Client: How does a small helical protein grip a surface made of exposed backbone, small polar side chains, a few hydrophobic patches and some acidic groups? That is the problem at this site on a bacterial (2Fe-2S)-binding protein.

The target sequence, possibly a single domain, is: MDPDDEVCLCFHVPLRKIRTYLAREDPPVASLISECLGAGTGCQWCVPFLKALHAQHQKGTEPDLKVSPEQYTRARSSFHKSGERDEEVLRDAGAGEDVGGEGDRTV

The starting minibinder, of 69 residues, is: SRSPEQLLARIDEVYTPPQVLRHVQRRLAGIRAAHRRAIETGAPARVREYYGRREAIFERILERVRRRQ

In silico complex, binder last:
């Protein structure tokens, strides 16, 4: 995903702004990414991907989602229809597993 | 920080009226669980206060959505 590609499509929050927020604020939990222009507070599609970006930041790697914007947008449309997130997109982005199922429930 | 009115306006742009109620109820349940977990695990004050504010905001949003019905 390129820096100008949107991670939160509800509020048009690009990867670049999320990276800048993570670097500047170093939030202890992923939910605080919502301070970045409301990311994750709309339809909730992007929540597991925000958690993945946060986890990458905590490990000291550059936050990135290894999915195309076309794949990401198409899967979001499917999520709006079915309520289910495509597992291949989750896995490819590194968002496929919640640790213990008690992960951060961001707003 | 966005107000309850600002957040509800954005939610209204994404969802139909029946979906708005379900969405807000689900969000509030998740926020409450995260807040309770933050307290139970002794999370930093910044985290506990964040979830407390979100809980209060979404309680106000839910009240407004229910009054529309």

Consultant: Polar groups give up water when buried, so they need well-placed partners in return. Every structure and change in binding discussed here comes from computer prediction rather than experiment. Each step alters the incumbent, meaning the best design so far. Substitutions are always in the binder, and the residues they touch are the target's.

Client: Take Y50→H, in helix 3. The tyrosine lies against target S31 and L32, hydrogen bonding to S34 and the S31 backbone.

Consultant: The modelled interface improves greatly, and this becomes the incumbent. H50 keeps the packing and the backbone bond, but trades S34 for the S31 side chain, which loses its bond to binder Y51. The smaller ring probably suits that serine by engaging both backbone and hydroxyl.

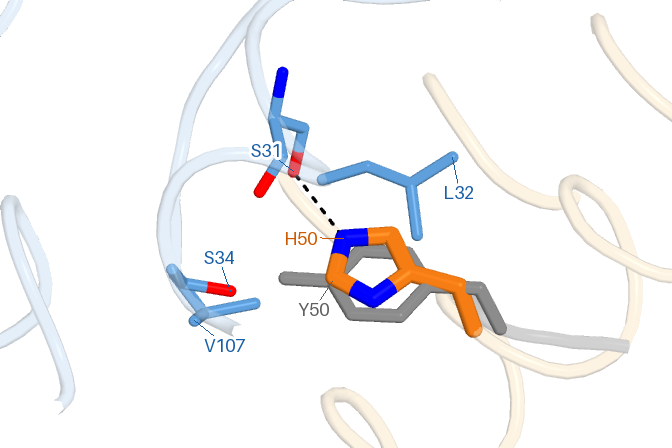
Y50→H beside target S31, L32 and S34, with the old side chain gray, the new one orange and target residues blue. Dashes in these pictures mark polar contacts in a single prediction; the text goes by what most predictions agree on, which may be fewer bonds.

Client: What about R37→H, in helix 2? The arginine only grazes target G103.

Consultant: Predicted binding is sharply reduced. H37 finds no stable partner, binder R2 loses its bond to the target L37 backbone, and binder R27 stops packing against T41. The arginine's own marginal contact doesn't explain so large an effect.

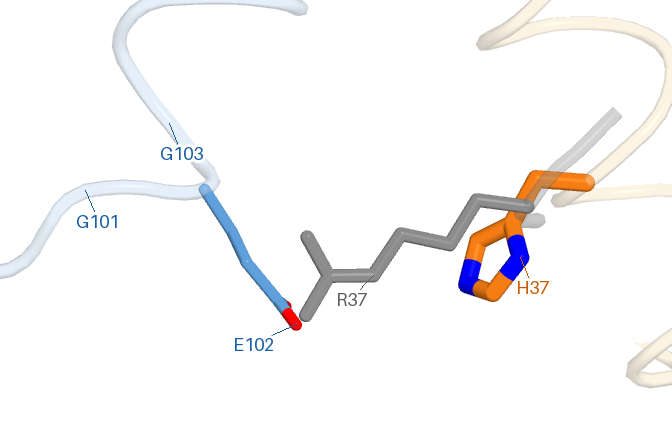
R37→H near target G101, E102 and G103.

Client: And Y51→Q, where the helix 3 tyrosine rests on target S31?

Consultant: It underperforms badly in silico. Glutamine hardly reaches S31, and binder R54 exchanges its bond to S34 for one to the T106 backbone. The ring may both cover S31 and help position R54.

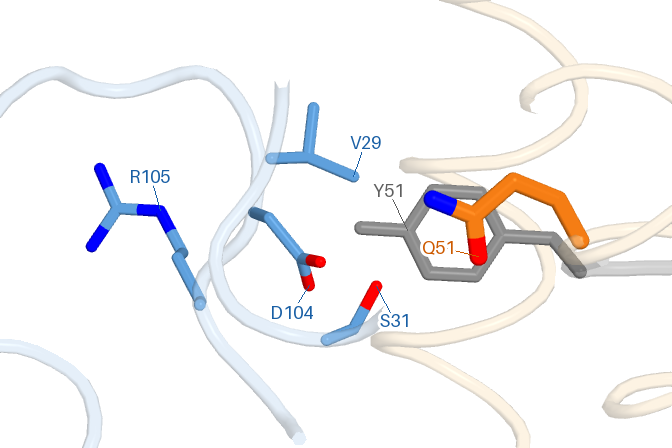
Y51→Q with target V29, S31, D104 and R105.

Client: R27→Y/H50→Q changes two helices. R27, in helix 2, bonds to the backbone of target T41, G42 and V107 and leans on T41 and Q44; H50 holds S31 and L32.

Consultant: The pair is computed to be strongly unfavorable. The binder can no longer be placed reliably, so there are no new contacts to read. Disturbing two hydrogen-bonding sites may be too much, but neither substitution can be blamed alone.

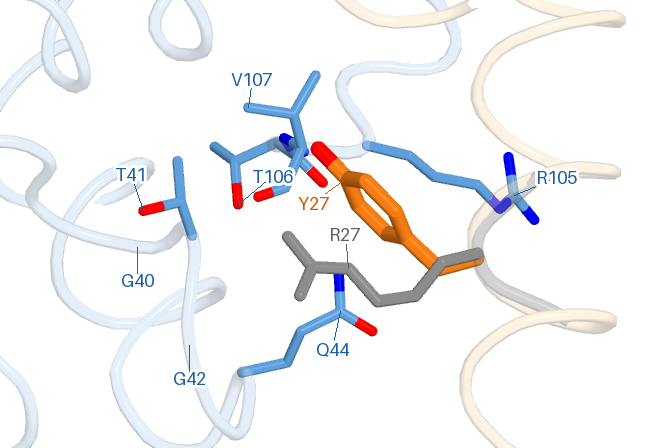
R27→Y laid onto the earlier design's pose, near target T41, G42, Q44 and V107.

Client: How does H23→W fare? This helix 2 histidine bonds to the target G42 backbone and touches C43 and Q44.

Consultant: The variant is predicted to bind far more weakly, and its placement is uncertain. Tryptophan is plausibly too bulky to sit against this loop as histidine does.

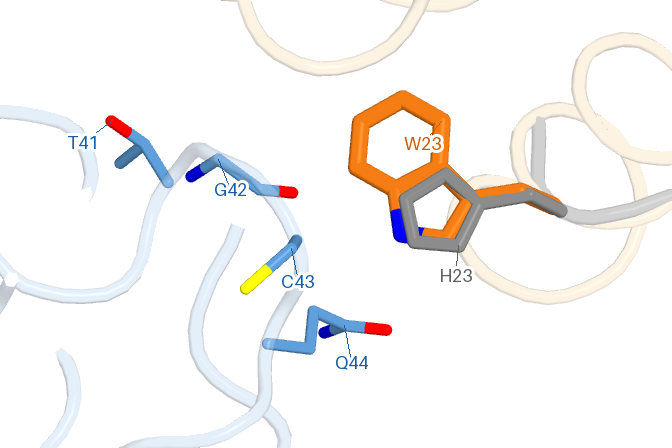
H23→W superimposed on the earlier design's pose, beside target T41, G42, C43 and Q44.

Client: Y15 sits in the loop after helix 1, packing against target C43 and bonding to its backbone. What does Y15→I do?

Consultant: The modelled interface deteriorates severely, leaving no trustworthy bound arrangement. Isoleucine lacks tyrosine's reach and hydroxyl, either of which may matter here.

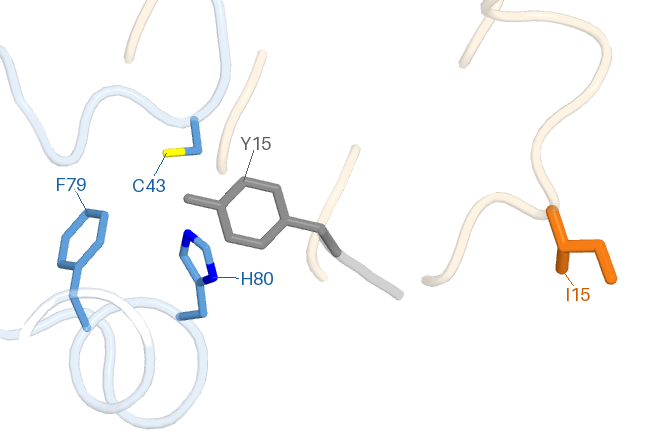
Y15→I overlaid on the earlier design's pose, with target C43, F79 and H80.

Client: Consider R46→N, in helix 3. The arginine forms salt bridges with target E25 and E35, bonds to Y21 and lies against L32.

Consultant: Predicted binding is reduced. N46 retains only a glancing contact with L32. A short, neutral amide presumably cannot replace a long cation between two carboxylates.

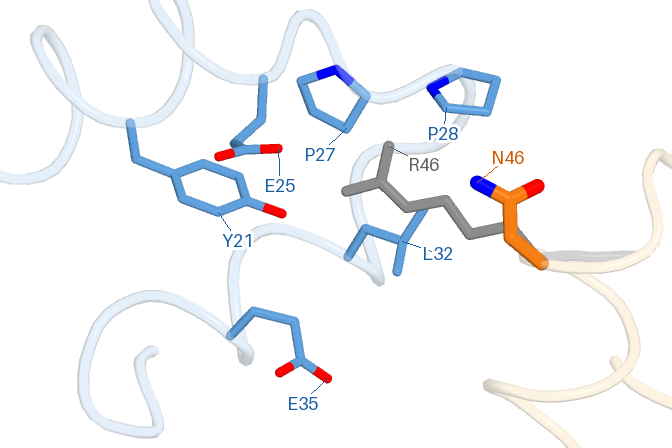
R46→N among target Y21, E25, L32 and E35.

Client: What of Y15→L/I31→F? Y15 holds target C43 as before, while I31, in helix 2, just brushes V107.

Consultant: This step underperforms by a wide margin in silico, so the incumbent still carries only Y50→H. L15 loses C43 and scarcely meets G83, F31 settles against T106, and binder R27 loses its T41 packing. Removing the tyrosine is a likely cause, given Y15→I, though F31's effect isn't isolated.

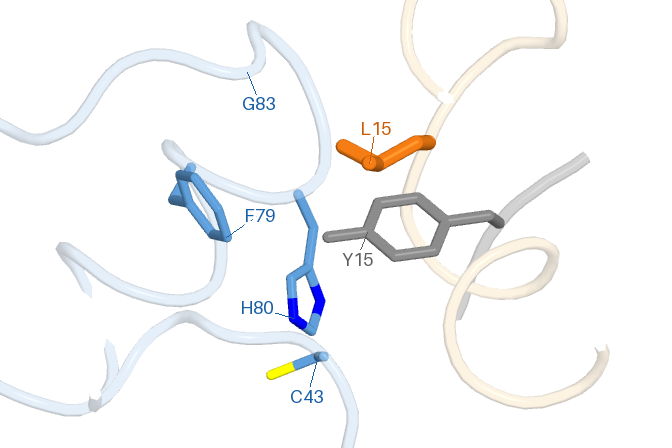
Y15→L with target C43, F79, H80 and G83.

Client: R10→K keeps the charge at a helix 1 position that lies against target F11. What happens?

Consultant: Predicted binding is improved, and K10 is carried forward. Lysine still covers F11, and binder Y15 gains packing against H80. A slimmer cation may let the binder settle better, although the local contacts show no clear cause.

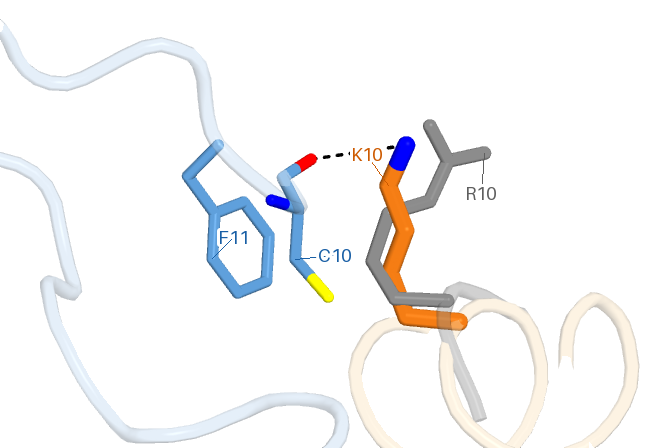
R10→K beside target C10 and F11.

Client: Then comes R27→N/H50→F. R27 now bonds to target Q44 and the backbone of G40, T41 and V107, and packs against T41 and Q44. H50 still holds S31 and L32.

Consultant: Predicted binding is essentially unchanged, and the incumbent stays. N27 keeps only the Q44 packing, while F50 covers S31 and L32 without hydrogen bonds. Binder Y51 regains its bond to S31, and binder V47 loses P28. The regained bond may compensate in part, but the contacts don't explain why so many losses are tolerated.

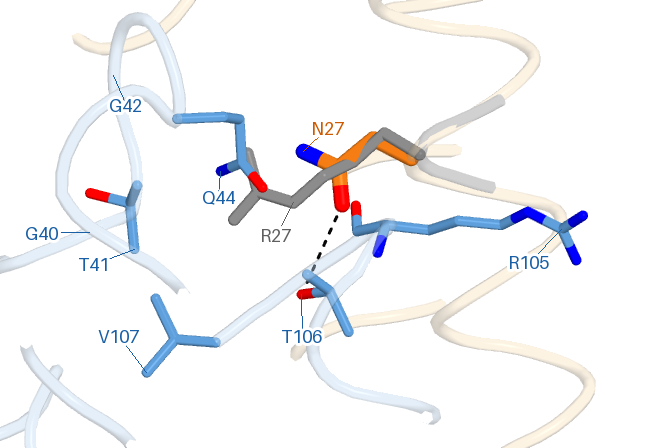
R27→N near target G40, T41, Q44 and V107.

Client: And I11→T, in helix 1? The isoleucine makes only faint contact with target G42.

Consultant: That is computed to be highly unfavorable, and no dependable binding geometry emerges. The faint contact can't account for it; perhaps a hydrophobic residue here supports the binder's own fold.

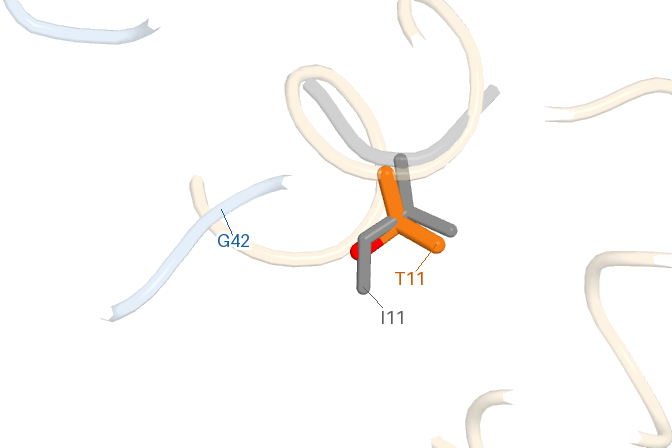
I11→T placed on the earlier design's pose, next to target G42.

Client: What does R46→M do to the position that engages target Y21, E25, E35 and L32?

Consultant: The variant is predicted to bind more weakly. Methionine rests against P28, without the salt bridges or the Y21 bond. Since both short and long neutral replacements fall behind, charge probably matters more than length alone.

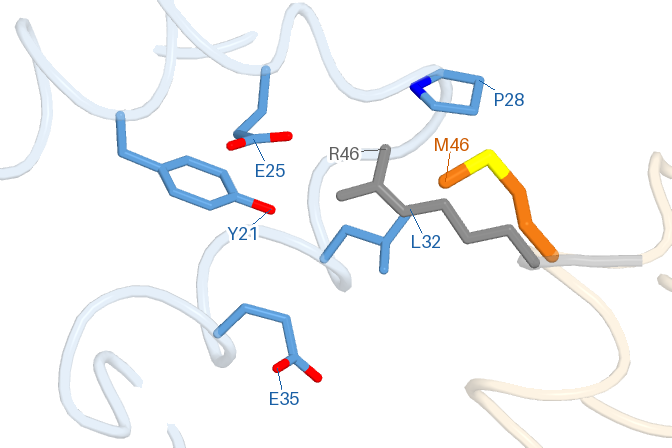
R46→M among target Y21, E25, P28 and E35.

Client: Y51→Q returns, now alongside K10. The tyrosine again lies on target S31.

Consultant: The modelled interface deteriorates, plainly though less steeply than before. Q51 skims V29 and S31, binder R54 shifts its bond from S34 to S31, and binder R27 gains one to the G42 backbone. Both glutamine variants lose the ring packing and R54's bond to S34, suggesting that the new bonds are poor replacements.

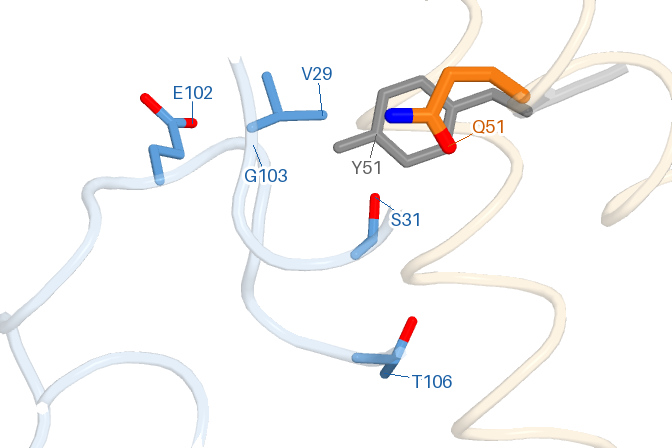
Y51→Q with target V29, S31 and T106.

Client: How about V47→M? This helix 3 valine nestles against target P28 and V29.

Consultant: Predicted binding is greatly reduced, with no convincing placement of the binder. The patch probably accommodates a compact, branched side chain better than a long, flexible one.

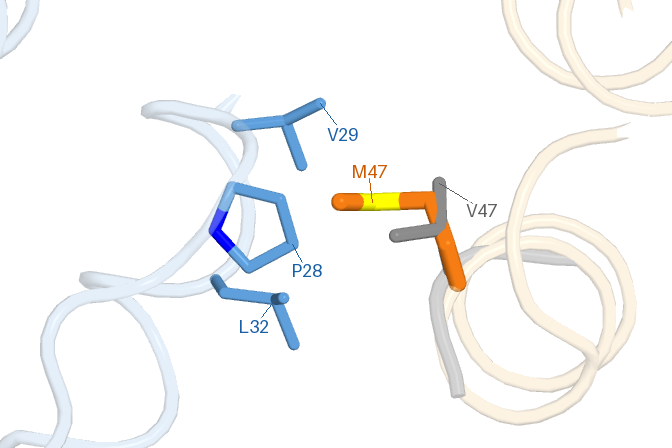
V47→M laid onto the earlier design's pose, beside target P28, V29 and L32.

Client: L7→I/I11→L swaps isomers in helix 1. L7 contacts target F11, and I11 is barely within reach of G42.

Consultant: The pair strongly outperforms the incumbent in silico and replaces it. I7 packs against T41, and L11 against G42. Binder K10 adds contact with C10, and binder R46 and R54 gain bonds to the backbone of E25 and S31 respectively, while binder V14 loses C43. Altered branching may seat the whole binder better, but neither substitution can take the credit alone.

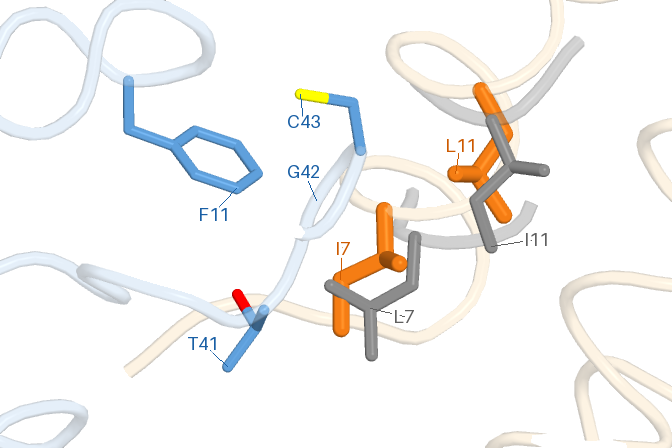
L7→I/I11→L with target F11, T41, G42 and C43.

Client: And R2→P, in the N-terminal loop? The arginine touches target F11 and L37 and bonds to the L37 backbone.

Consultant: It is computed to be about neutral and is not kept. Proline lies against F11 and G38, and that packing may offset the lost bond.

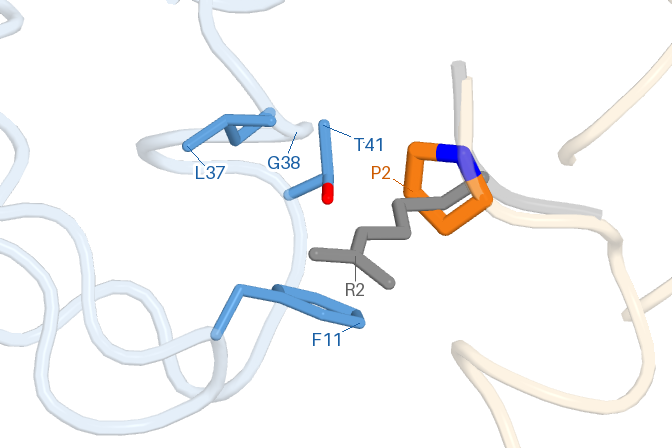
R2→P near target F11, L37, G38 and T41.

Client: Which design ranks highest overall?

Consultant: The one carrying L7→I/R10→K/I11→L/Y50→H. It is predicted to bind far more tightly than the start, with a confidently modelled interface.

Its sequence is: SRSPEQILAKLDEVYTPPQVLRHVQRRLAGIRAAHRRAIETGAPARVREHYGRREAIFERILERVRRRQ

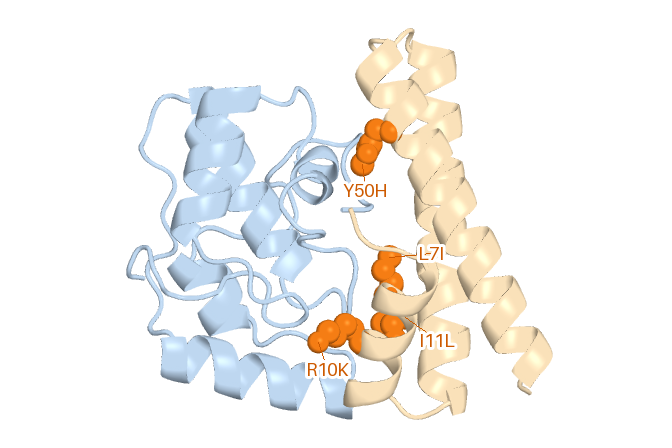
The whole final complex, with the target pale blue, the binder pale orange and side chains that differ from the start as orange spheres.

Client: So what does this target want from a binder?

Consultant: Along the target's loop from G40 to Q44, the predictions favor closely fitted packing and partners for exposed backbone. That means binder I7 and L11 together against T41 and G42, a tyrosine at 15 reaching C43, and a compact histidine at 23 beside Q44. Nearby, lysine is preferred to arginine at 10, against target C10 and F11.

On helix 3, they favor arginine at 46 for target E25 and E35, a small branched residue at 47 for P28 and V29, and histidine over tyrosine at 50 for S31. A ring at 51 also covers S31, while binder R54 bonds to S34. Binder R27 supplies further backbone bonds, yet R27→N/H50→F is tolerated, as is proline at 2, so not every hydrogen bond appears essential.

The predictions argue against aliphatic replacements at 15, neutral ones at 46, extra bulk at 23 or 47, threonine at 11, glutamine at 51 and the pair R27→Y/H50→Q. They also disfavor histidine at 37, even though that position makes little contact with the target.